# Designing a nanobody against a DUF4279 domain-containing protein

The target is a DUF4279 domain-containing protein from Colidextribacter sp. OB.20.

Target sequence: MMMQTRNSCYTYFKITGDFDPDEVTHLLSLQPTRTWKIGDFRKNGTKYDFAVWEIGRCKEYDVFVENQMRKTIAPLLDKINLLNLIHRNNNVAFVLEIVPTIYVGDQEPCLAPPLDVIDFCHATRTEIDIDMYVYGIDE

Starting nanobody, numbered sequentially rather than by an antibody scheme: QVQLVESGGGLVQSGDSLRLSCTASGRTFYLGNMGWYRQAPGKRRELVADITKVGSTNYADSVKGRFTISRDNTKDTVYLQMNSLKPEDTAVYYCNAHDRLRERDYWGKGTQVTVSS

The predicted pose of the binder on its target:
Amino acid sequence: MMMQTRNSCYTYFKITGDFDPDEVTHLLSLQPTRTWKIGDFRKNGTKYDFAVWEIGRCKEYDVFVENQMRKTIAPLLDKINLLNLIHRNNNVAFVLEIVPTIYVGDQEPCLAPPLDVIDFCHATRTEIDIDMYVYGIDE
Amino acid sequence: QVQLVESGGGLVQSGDSLRLSCTASGRTFYLGNMGWYRQAPGKRRELVADITKVGSTNYADSVKGRFTISRDNTKDTVYLQMNSLKPEDTAVYYCNAHDRLRERDYWGKGTQVTVSS
């Protein structure tokens, strides 16, 4: 192990549901990190019946995750009206995903969304989801 | 987290019918496709049938015309009606559901279906 802590986290903003990701890219003038369209194949050979548009997913080894939350939403802060238009015109959900990996015994992470992140999520009707992975439990 | 519980497996004779059920519980708001896979001894787990939230179905060639998948979204339950069963349908049948939120699949523990001659 070449790092002082094994704990890591990545965050991303996701639009998921019934929509065209290419239209989102054009409307927001932002390149997504990952997309798929309805009808694209999954790994198991079936097709997606929903679409995704994501931005973010930069993994960091930092127990204070507020900075990466801010980095994730930073390109979206001047697009709130456009995001609300997308939300209103499509059957979609917006989600800020927070994905920590935590090893028991390492320093506890700080997973507190700061007020500016909370304000953005409220203004855009964005759900906050913490998808935590924990290792080192004796069960 | 979502849990999937299968029921309806058993031992039957060739030509018989069985109906499998699978109910999802927990955080089910984001469930997408649900379906059935099976695994016979020494073989890979294979898709049998799946069904989207809006009712679109997909079947493996080996079961078309004999098996019917259906779904009750108000109960978060998927069904597999298996008619004209053959010994080659013998397998553990696994319920599968896709989580649109976290982009991963949930699996049941499986139910054994055994078809004797």
């Amino acid at each position: 192990m070449m790092m002082q802590t094994r704990n890591s986290c990545y965050t991303y903003f996701k639009i998921t549901g019934d929509f065209d990701p290419d239209e989102v890219t054009h409307l927001l003038s932002l390149q997504p990190t990952r997309t798929w369209k309805i009808g694209d194949f999954r790994k198991n050979g079936t097709k997606y019946d929903f679409a995704v548009w994501e931005i973010g997913r930069c993994k960091e080894y930092d127990v204070f995750v507020e900075n990466q939350m801010r980095k994730t939403i930073a390109p979206l802060l001047d697009k709130i009206n456009l995001l609300n238009l997308i939300h209103r015109n499509n059957n979609v959900a917006f989600v800020l995903e927070i994905v920590p990996t935590i090893y028991v015994g390492d320093q506890e992470p700080c997973l507190a969304p700061p007020l500016d992140v909370i304000d953005f999520c409220h203004a855009t009707r964005t759900e906050i989801d913490i998808d935590m992975y924990v290792y080192g439990i004796d069960e | 987290q979502v849990q999937l519980v299968e029921s309806g497996g058993g031992l039957v004779q060739s030509g018989d019918s069985l109906r499998l059920s699978c109910t999802a519980s927990g955080r089910t708001f984001y469930l997408g496709n649900m379906g059935w896979y099976r695994q016979a001894p020494g073989k890979r787990r294979e898709l049998v049938a799946d069904i989207t939230k809006v009712g679109s179905t997909n079947y493996a060639d080996s079961v078309k015309g004999r098996f019917t998948i259906s779904r009750d979204n108000t109960k978060d339950t998927v069904y597999l009606q298996m008619n004209s069963l053959k010994p080659e349908d013998t397998a553990v049948y696994y319920c599968n559901a896709h989580d649109r939120l976290r982009e991963r699949d949930y699996w049941g523990k499986g139910t054994q279906v055994t078809v004797s001659s």

Every structure and outcome here is a computed prediction, not a laboratory measurement.

## 1. H98F

Does H98F damage binding to the target?

Prediction: It doesn't; binding is about stable. In the binder's CDR3, H98 hydrogen-bonds to target R42 and rests against it. Phenylalanine gives up the bond but touches target R42, Y48 and F50, apparently an even trade. The starting design remains the current lead.

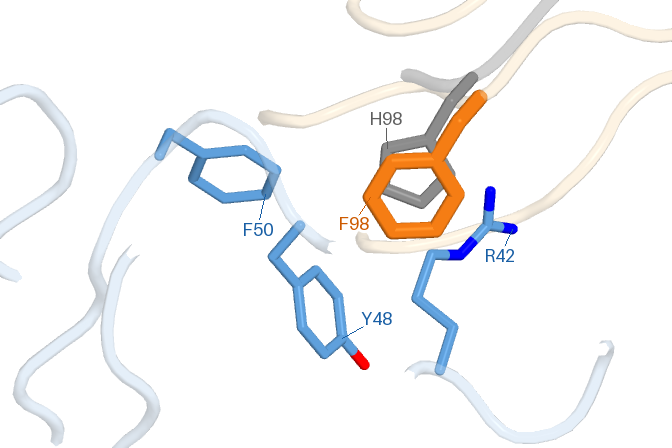
H98F beside target R42, Y48 and F50, with the old side chain gray, the new one orange and target residues blue. Here and below, any dashes link polar atoms that lie close in one sampled model; the discussion ignores those that don't recur across predictions.

## 2. Y30N, N33D, R102N

Is the effect of Y30N, N33D and R102N on affinity positive, negative or null?

Prediction: Negative. The variant has no reliable pose and is dropped. In the current lead, Y30 in CDR1 hydrogen-bonds to target E127, N33 only grazes the target, and R102 in CDR3 forms salt bridges with target D129 and D131. Removing that positive charge is a plausible cost, though no change is tested alone.

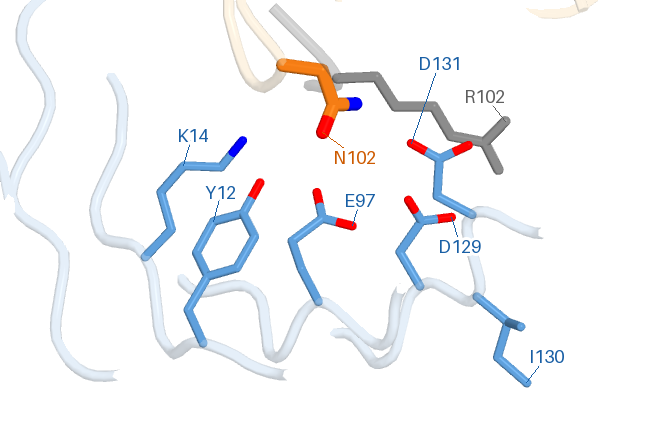
R102N near target D129, I130 and D131, with the variant overlaid on the earlier pose.

## 3. N58L, E103L

How should the variant with N58L and E103L rank against the current lead?

Prediction: About level. In CDR3, E103 forms salt bridges with target R34 and R57 but lies near the like-charged target E54. Leucine trades these for nonpolar contact with target W36, F50 and V52. Position 58 in CDR2, previously without a steady partner, now meets target T46. Gains and losses may cancel, and neither change is kept.

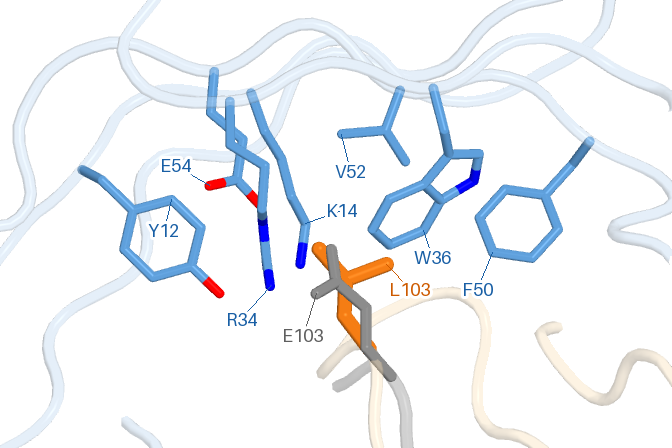
E103L among target R34, W36, F50, V52 and E54.

## 4. E103W, R104V

Is the variant with E103W and R104V better, worse or the same at binding?

Prediction: Worse. No dependable pose emerges, and the current lead stays. Besides removing E103's charge, the variant loses CDR3's R104, which pairs with target D131 and hydrogen-bonds to target Y133. Since leucine was tolerated at 103, tryptophan's bulk or the combined losses may be responsible.

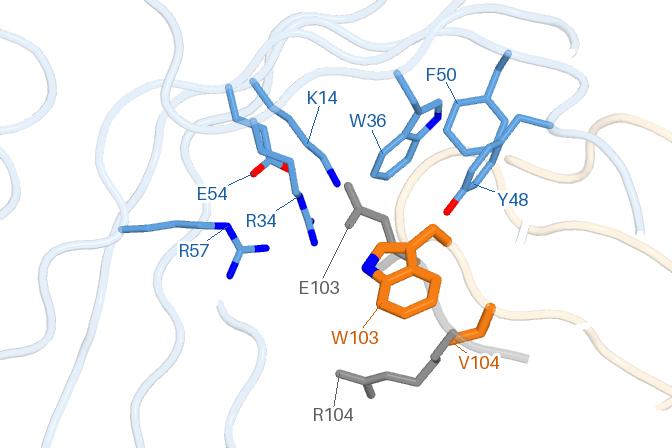
E103W and R104V, with target R34, W36, E54 and R57.

## 5. F29K, H98F

Do F29K and H98F strengthen, weaken or preserve binding?

Prediction: They strengthen it. F29 in CDR1 has no lasting target contact, whereas lysine forms a salt bridge with target E127. F98 again lies against target R42, Y48 and F50. Because H98F alone made little difference, the lysine probably supplies the gain, perhaps with help from F98. This variant becomes the current lead.

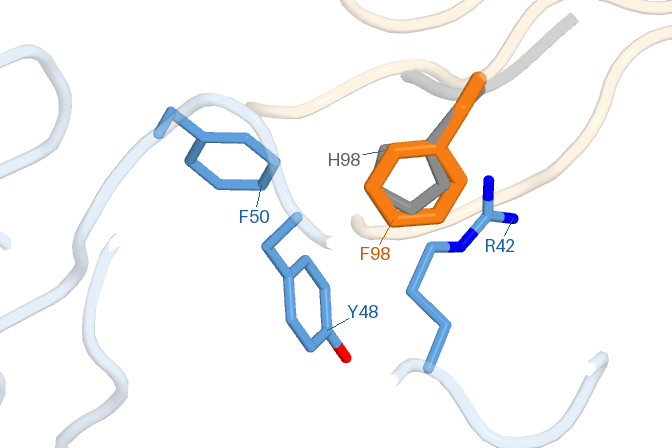
H98F with target R42, Y48 and F50.

## 6. R100H

Is R100H harmful or helpful?

Prediction: Helpful, apparently. In the current lead, R100 in CDR3 merely leans on target F50. Histidine keeps that contact, touches and hydrogen-bonds to target T16, and bonds through its backbone to target K14. A compact polar ring seems to fit better here, even though binder Y30 loses touch with target A93. The change is carried forward.

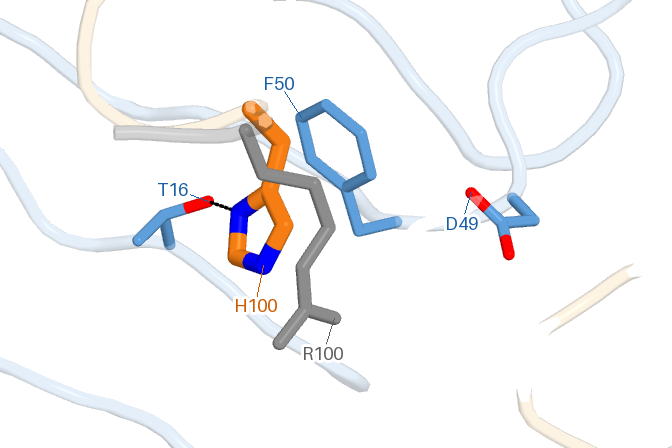
R100H near target T16, D49 and F50.

## 7. Y30F, L31I, K53R

Do Y30F, L31I and K53R damage binding?

Prediction: They don't; binding improves. Without its hydroxyl, binder residue 30 trades a hydrogen bond to target E127 for packing against target T16 and A93, while binder R27 gains a salt bridge to E127. The neighboring I31 just brushes target F50. In CDR2, R53 keeps the backbone bond to target D49 and adds contact with D49 and F50. Closer packing may explain the gain, but the credit cannot be divided. All three changes join the current lead.

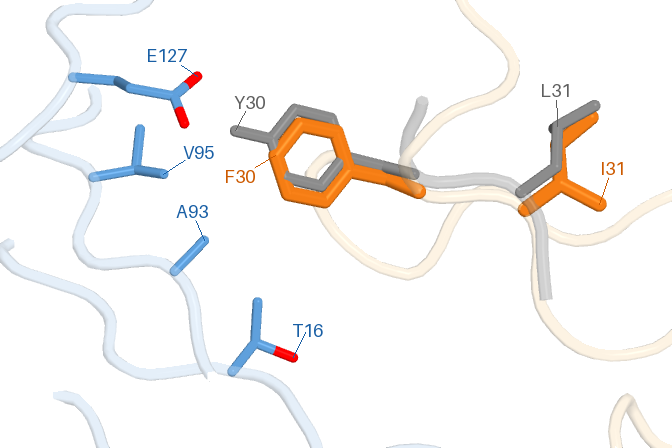
Y30F and L31I, with target T16, A93, V95 and E127.

## 8. R102H

Is the effect of R102H on affinity positive, negative or null?

Prediction: Essentially null. Binder R102 has two salt bridges and a hydrogen bond to the backbone of target I130. Histidine loses these, yet hydrogen-bonds to target D129 and still rests on target D131. A full positive charge therefore seems dispensable if polar contact survives. The current lead keeps arginine.

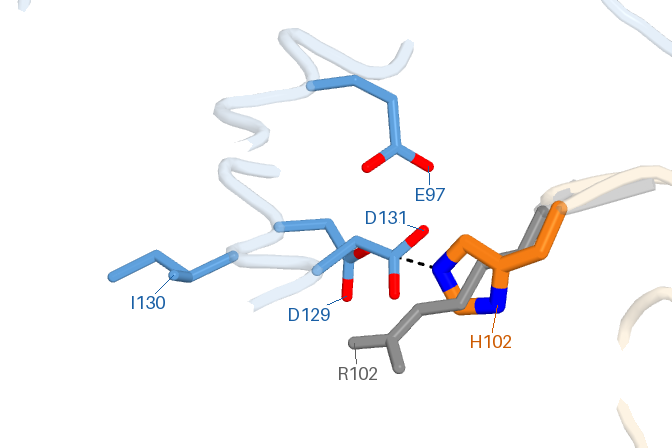
R102H beside target D129, I130 and D131.

## 9. R104Y

How should the R104Y variant rank against the current lead?

Prediction: Roughly level. The binder's links from position 104 to target D131 and Y133 disappear, and tyrosine finds no steady replacement. These interactions evidently contribute less than their appearance suggests. R104 stays.

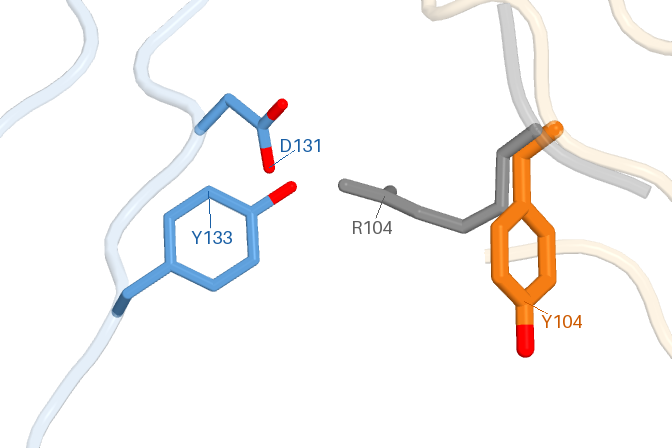
R104Y near target D131 and Y133.

## 10. I31L, R102M, D105N

Is the variant with I31L, R102M and D105N better, worse or the same at binding?

Prediction: Far worse. Binder residue 31 still only skims target F50. M102 touches target D129 but makes none of arginine's polar bonds, and N105 loses the salt bridge between CDR3 and target R42. The pose shifts: binder F30 gains contacts, but binder R27 and K29 lose salt bridges to target D129 and E127, respectively. Losing two CDR3 anchors together may be the cause. The variant is set aside.

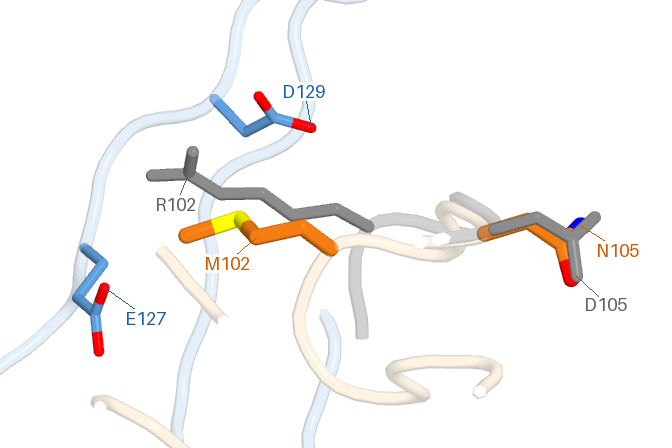
R102M and D105N, with target E127 and D129 and the old binder overlaid on the new pose.

## 11. G32Q, R53Y

Do G32Q and R53Y strengthen, weaken or preserve binding?

Prediction: They weaken it greatly. G32 in CDR1 hardly reaches the target. Glutamine packs against target D49 and F50 and hydrogen-bonds to D49 and the target K47 backbone. Meanwhile, binder Y53 loses arginine's packing on D49 and F50, and binder N33 loses its bond to K47. The new contacts may come at the expense of better ones. Neither change is kept.

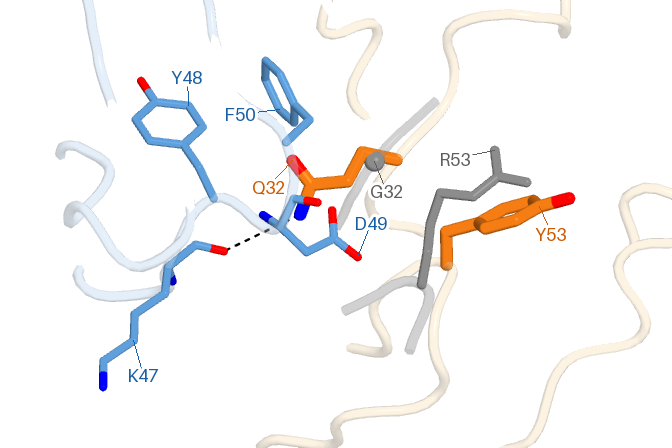
G32Q and R53Y around target K47, Y48, D49 and F50.

## 12. F30Y, G32K

Are F30Y and G32K harmful or helpful?

Prediction: Very harmful, apparently. Binder Y30 recovers its hydrogen bond to target E127 but leaves target T16 and A93, while binder K32 settles against target F50. A side chain at 32 may disturb the way CDR1 sits, although either change could contribute. The current lead is unchanged.

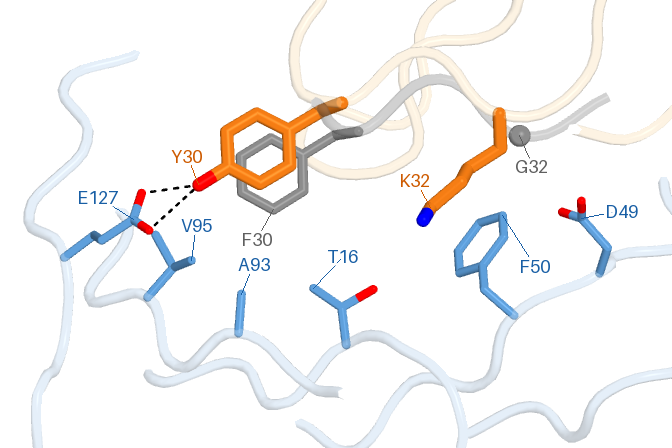
F30Y and G32K, with target T16, F50, A93 and E127.

## 13. F30Y, F98N

Do F30Y and F98N damage binding?

Prediction: They do; binding suffers. This time binder Y30 both bonds to target E127 and keeps its packing. Binder N98 hydrogen-bonds to target R42 but loses target Y48. Histidine and phenylalanine were interchangeable earlier, so position 98 may prefer a ring, though the tyrosine cannot be ruled out. Both changes are discarded.

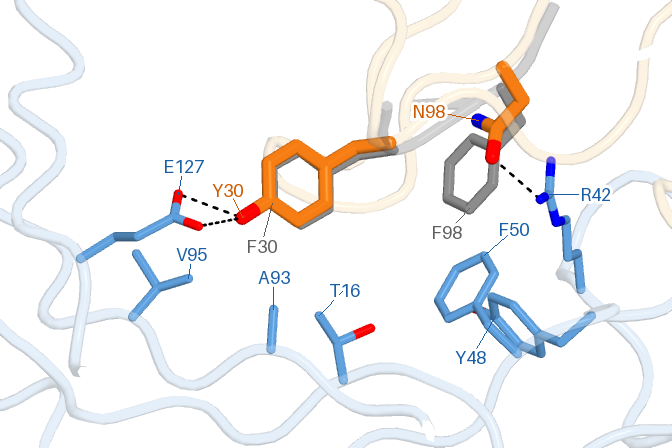
F30Y and F98N, with target T16, R42, Y48, A93 and E127.

## 14. G32R

Is the effect of G32R on affinity positive, negative or null?

Prediction: Negative. Where glycine made almost no contact, arginine forms a salt bridge with target D18, bonds to the target D49 backbone and packs against D49 and target F50. However, binder F30 parts from target T16, and binder L101 from target E97. This single change suggests that glycine's small size or backbone freedom lets other residues seat properly. G32 stays.

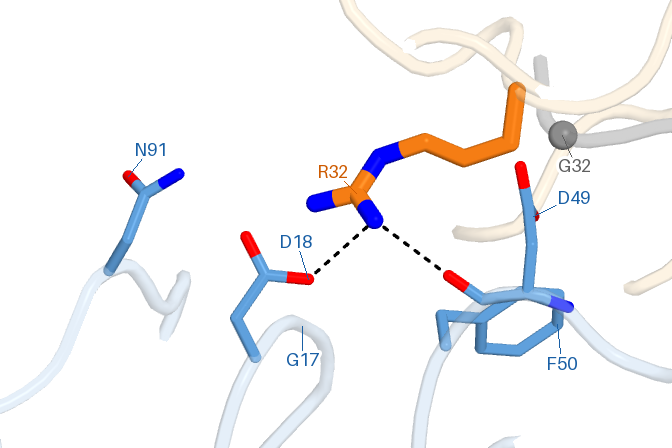
G32R near target D18, D49 and F50.

## 15. G32L, F98M

How should the variant with G32L and F98M rank against the current lead?

Prediction: Far below it. With no trustworthy pose, there are no new contacts to interpret. The binder loses both its glycine at 32 and the ring that lay against target R42 and Y48, consistent with the earlier setbacks at these positions. The current lead stands.

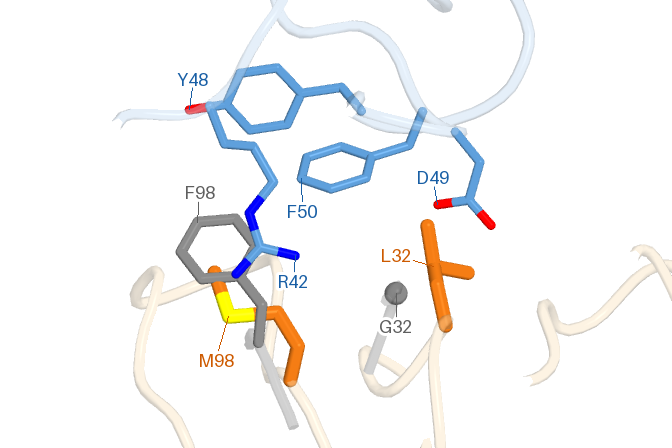
G32L and F98M, with target R42, Y48, D49 and F50.

## 16. T28I, S56D

Is the variant with T28I and S56D better, worse or the same at binding?

Prediction: Better. Binder residue 28 has no steady target contact before or after. In CDR2, replacing an unengaged serine with aspartate creates a salt bridge to target K47. Binder F30 also extends its packing to target G17 and F50, while binder K29 loses its bridge to target E127. The new charge pair is a likely contributor, though it is not tested alone. This variant becomes the current lead.

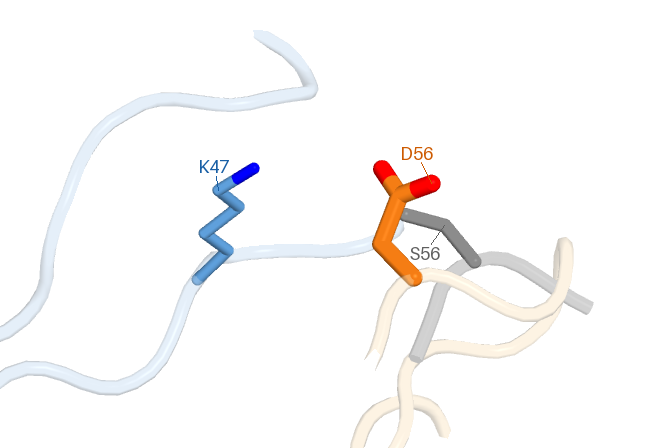
S56D beside target K47.

## 17. F30G, D50E, R53G

Do F30G, D50E and R53G strengthen, weaken or preserve binding?

Prediction: They weaken it sharply. No credible pose is found. The glycines remove the binder's F30 ring and its R53 side chain, which in the current lead pairs with target D18 and packs against target D49 and F50. Binder D50, which touches target T46, also grows longer. So much lost contact probably explains the drop, and the variant is rejected.

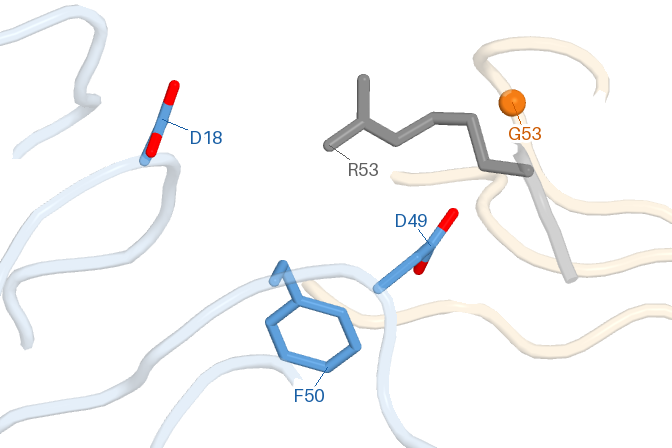
R53G near target D18, D49 and F50.

## 18. I31M, R102N, D105Q

Are I31M, R102N and D105Q harmful or helpful?

Prediction: Very harmful, apparently. The pose is again too uncertain to read. Binder I31 had little contact to lose, but R102 and D105 formed salt bridges to target D129 and D131, and to target R42, respectively. As in variant 10, neutralizing both accompanies a large predicted loss. None of the changes is kept.

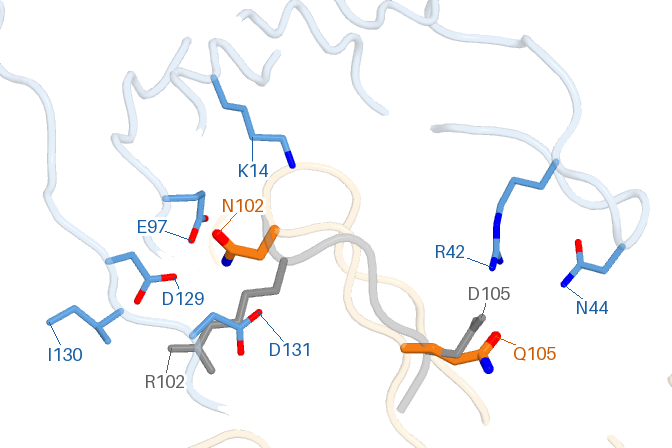
R102N and D105Q near target R42, D129 and D131, with the variant overlaid on the earlier pose.

## What this target wants from a binder

The best design is variant 16, carrying T28I, F29K, Y30F, L31I, K53R, S56D, H98F and R100H. It has a confidently modelled interface and is predicted to bind far better than the start.

Final sequence: QVQLVESGGGLVQSGDSLRLSCTASGRIKFIGNMGWYRQAPGKRRELVADITRVGDTNYADSVKGRFTISRDNTKDTVYLQMNSLKPEDTAVYYCNAFDHLRERDYWGKGTQVTVSS

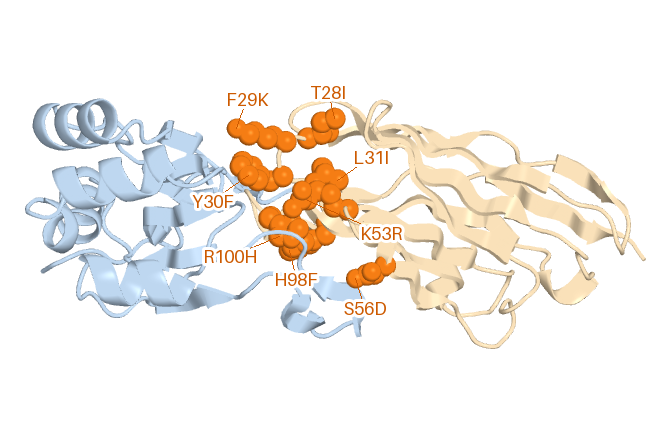
The final complex, with the target pale blue, the binder pale orange and side chains that differ from the start shown as orange spheres.

The predictions favor a binder that gathers around target residues 46 to 50. Phenylalanine at binder position 30 covers target T16, G17, F50 and A93. A ring at 98 meets target R42 and Y48, and histidine at 100 fits against target Y48, D49 and F50. Arginine at 53 packs on the same stretch while reaching target D18. Of these, only H100 is shown to be a predicted improvement on its own.

They also favor complementary charges: binder R27 facing target E127 and D129, binder D56 facing target K47, and binder D105 facing target R42. Position 102 appears to want arginine or histidine beside target D129 and D131. Position 104 tolerates tyrosine, and 103 tolerated leucine in a paired change.

The predictions argue against replacing glycine 32, neutralizing 102 and 105 together, or stripping the side chains from 30 and 53 together. As position 32 shows, extra contacts can accompany weaker predicted binding, so judge each new one by what its neighbors lose.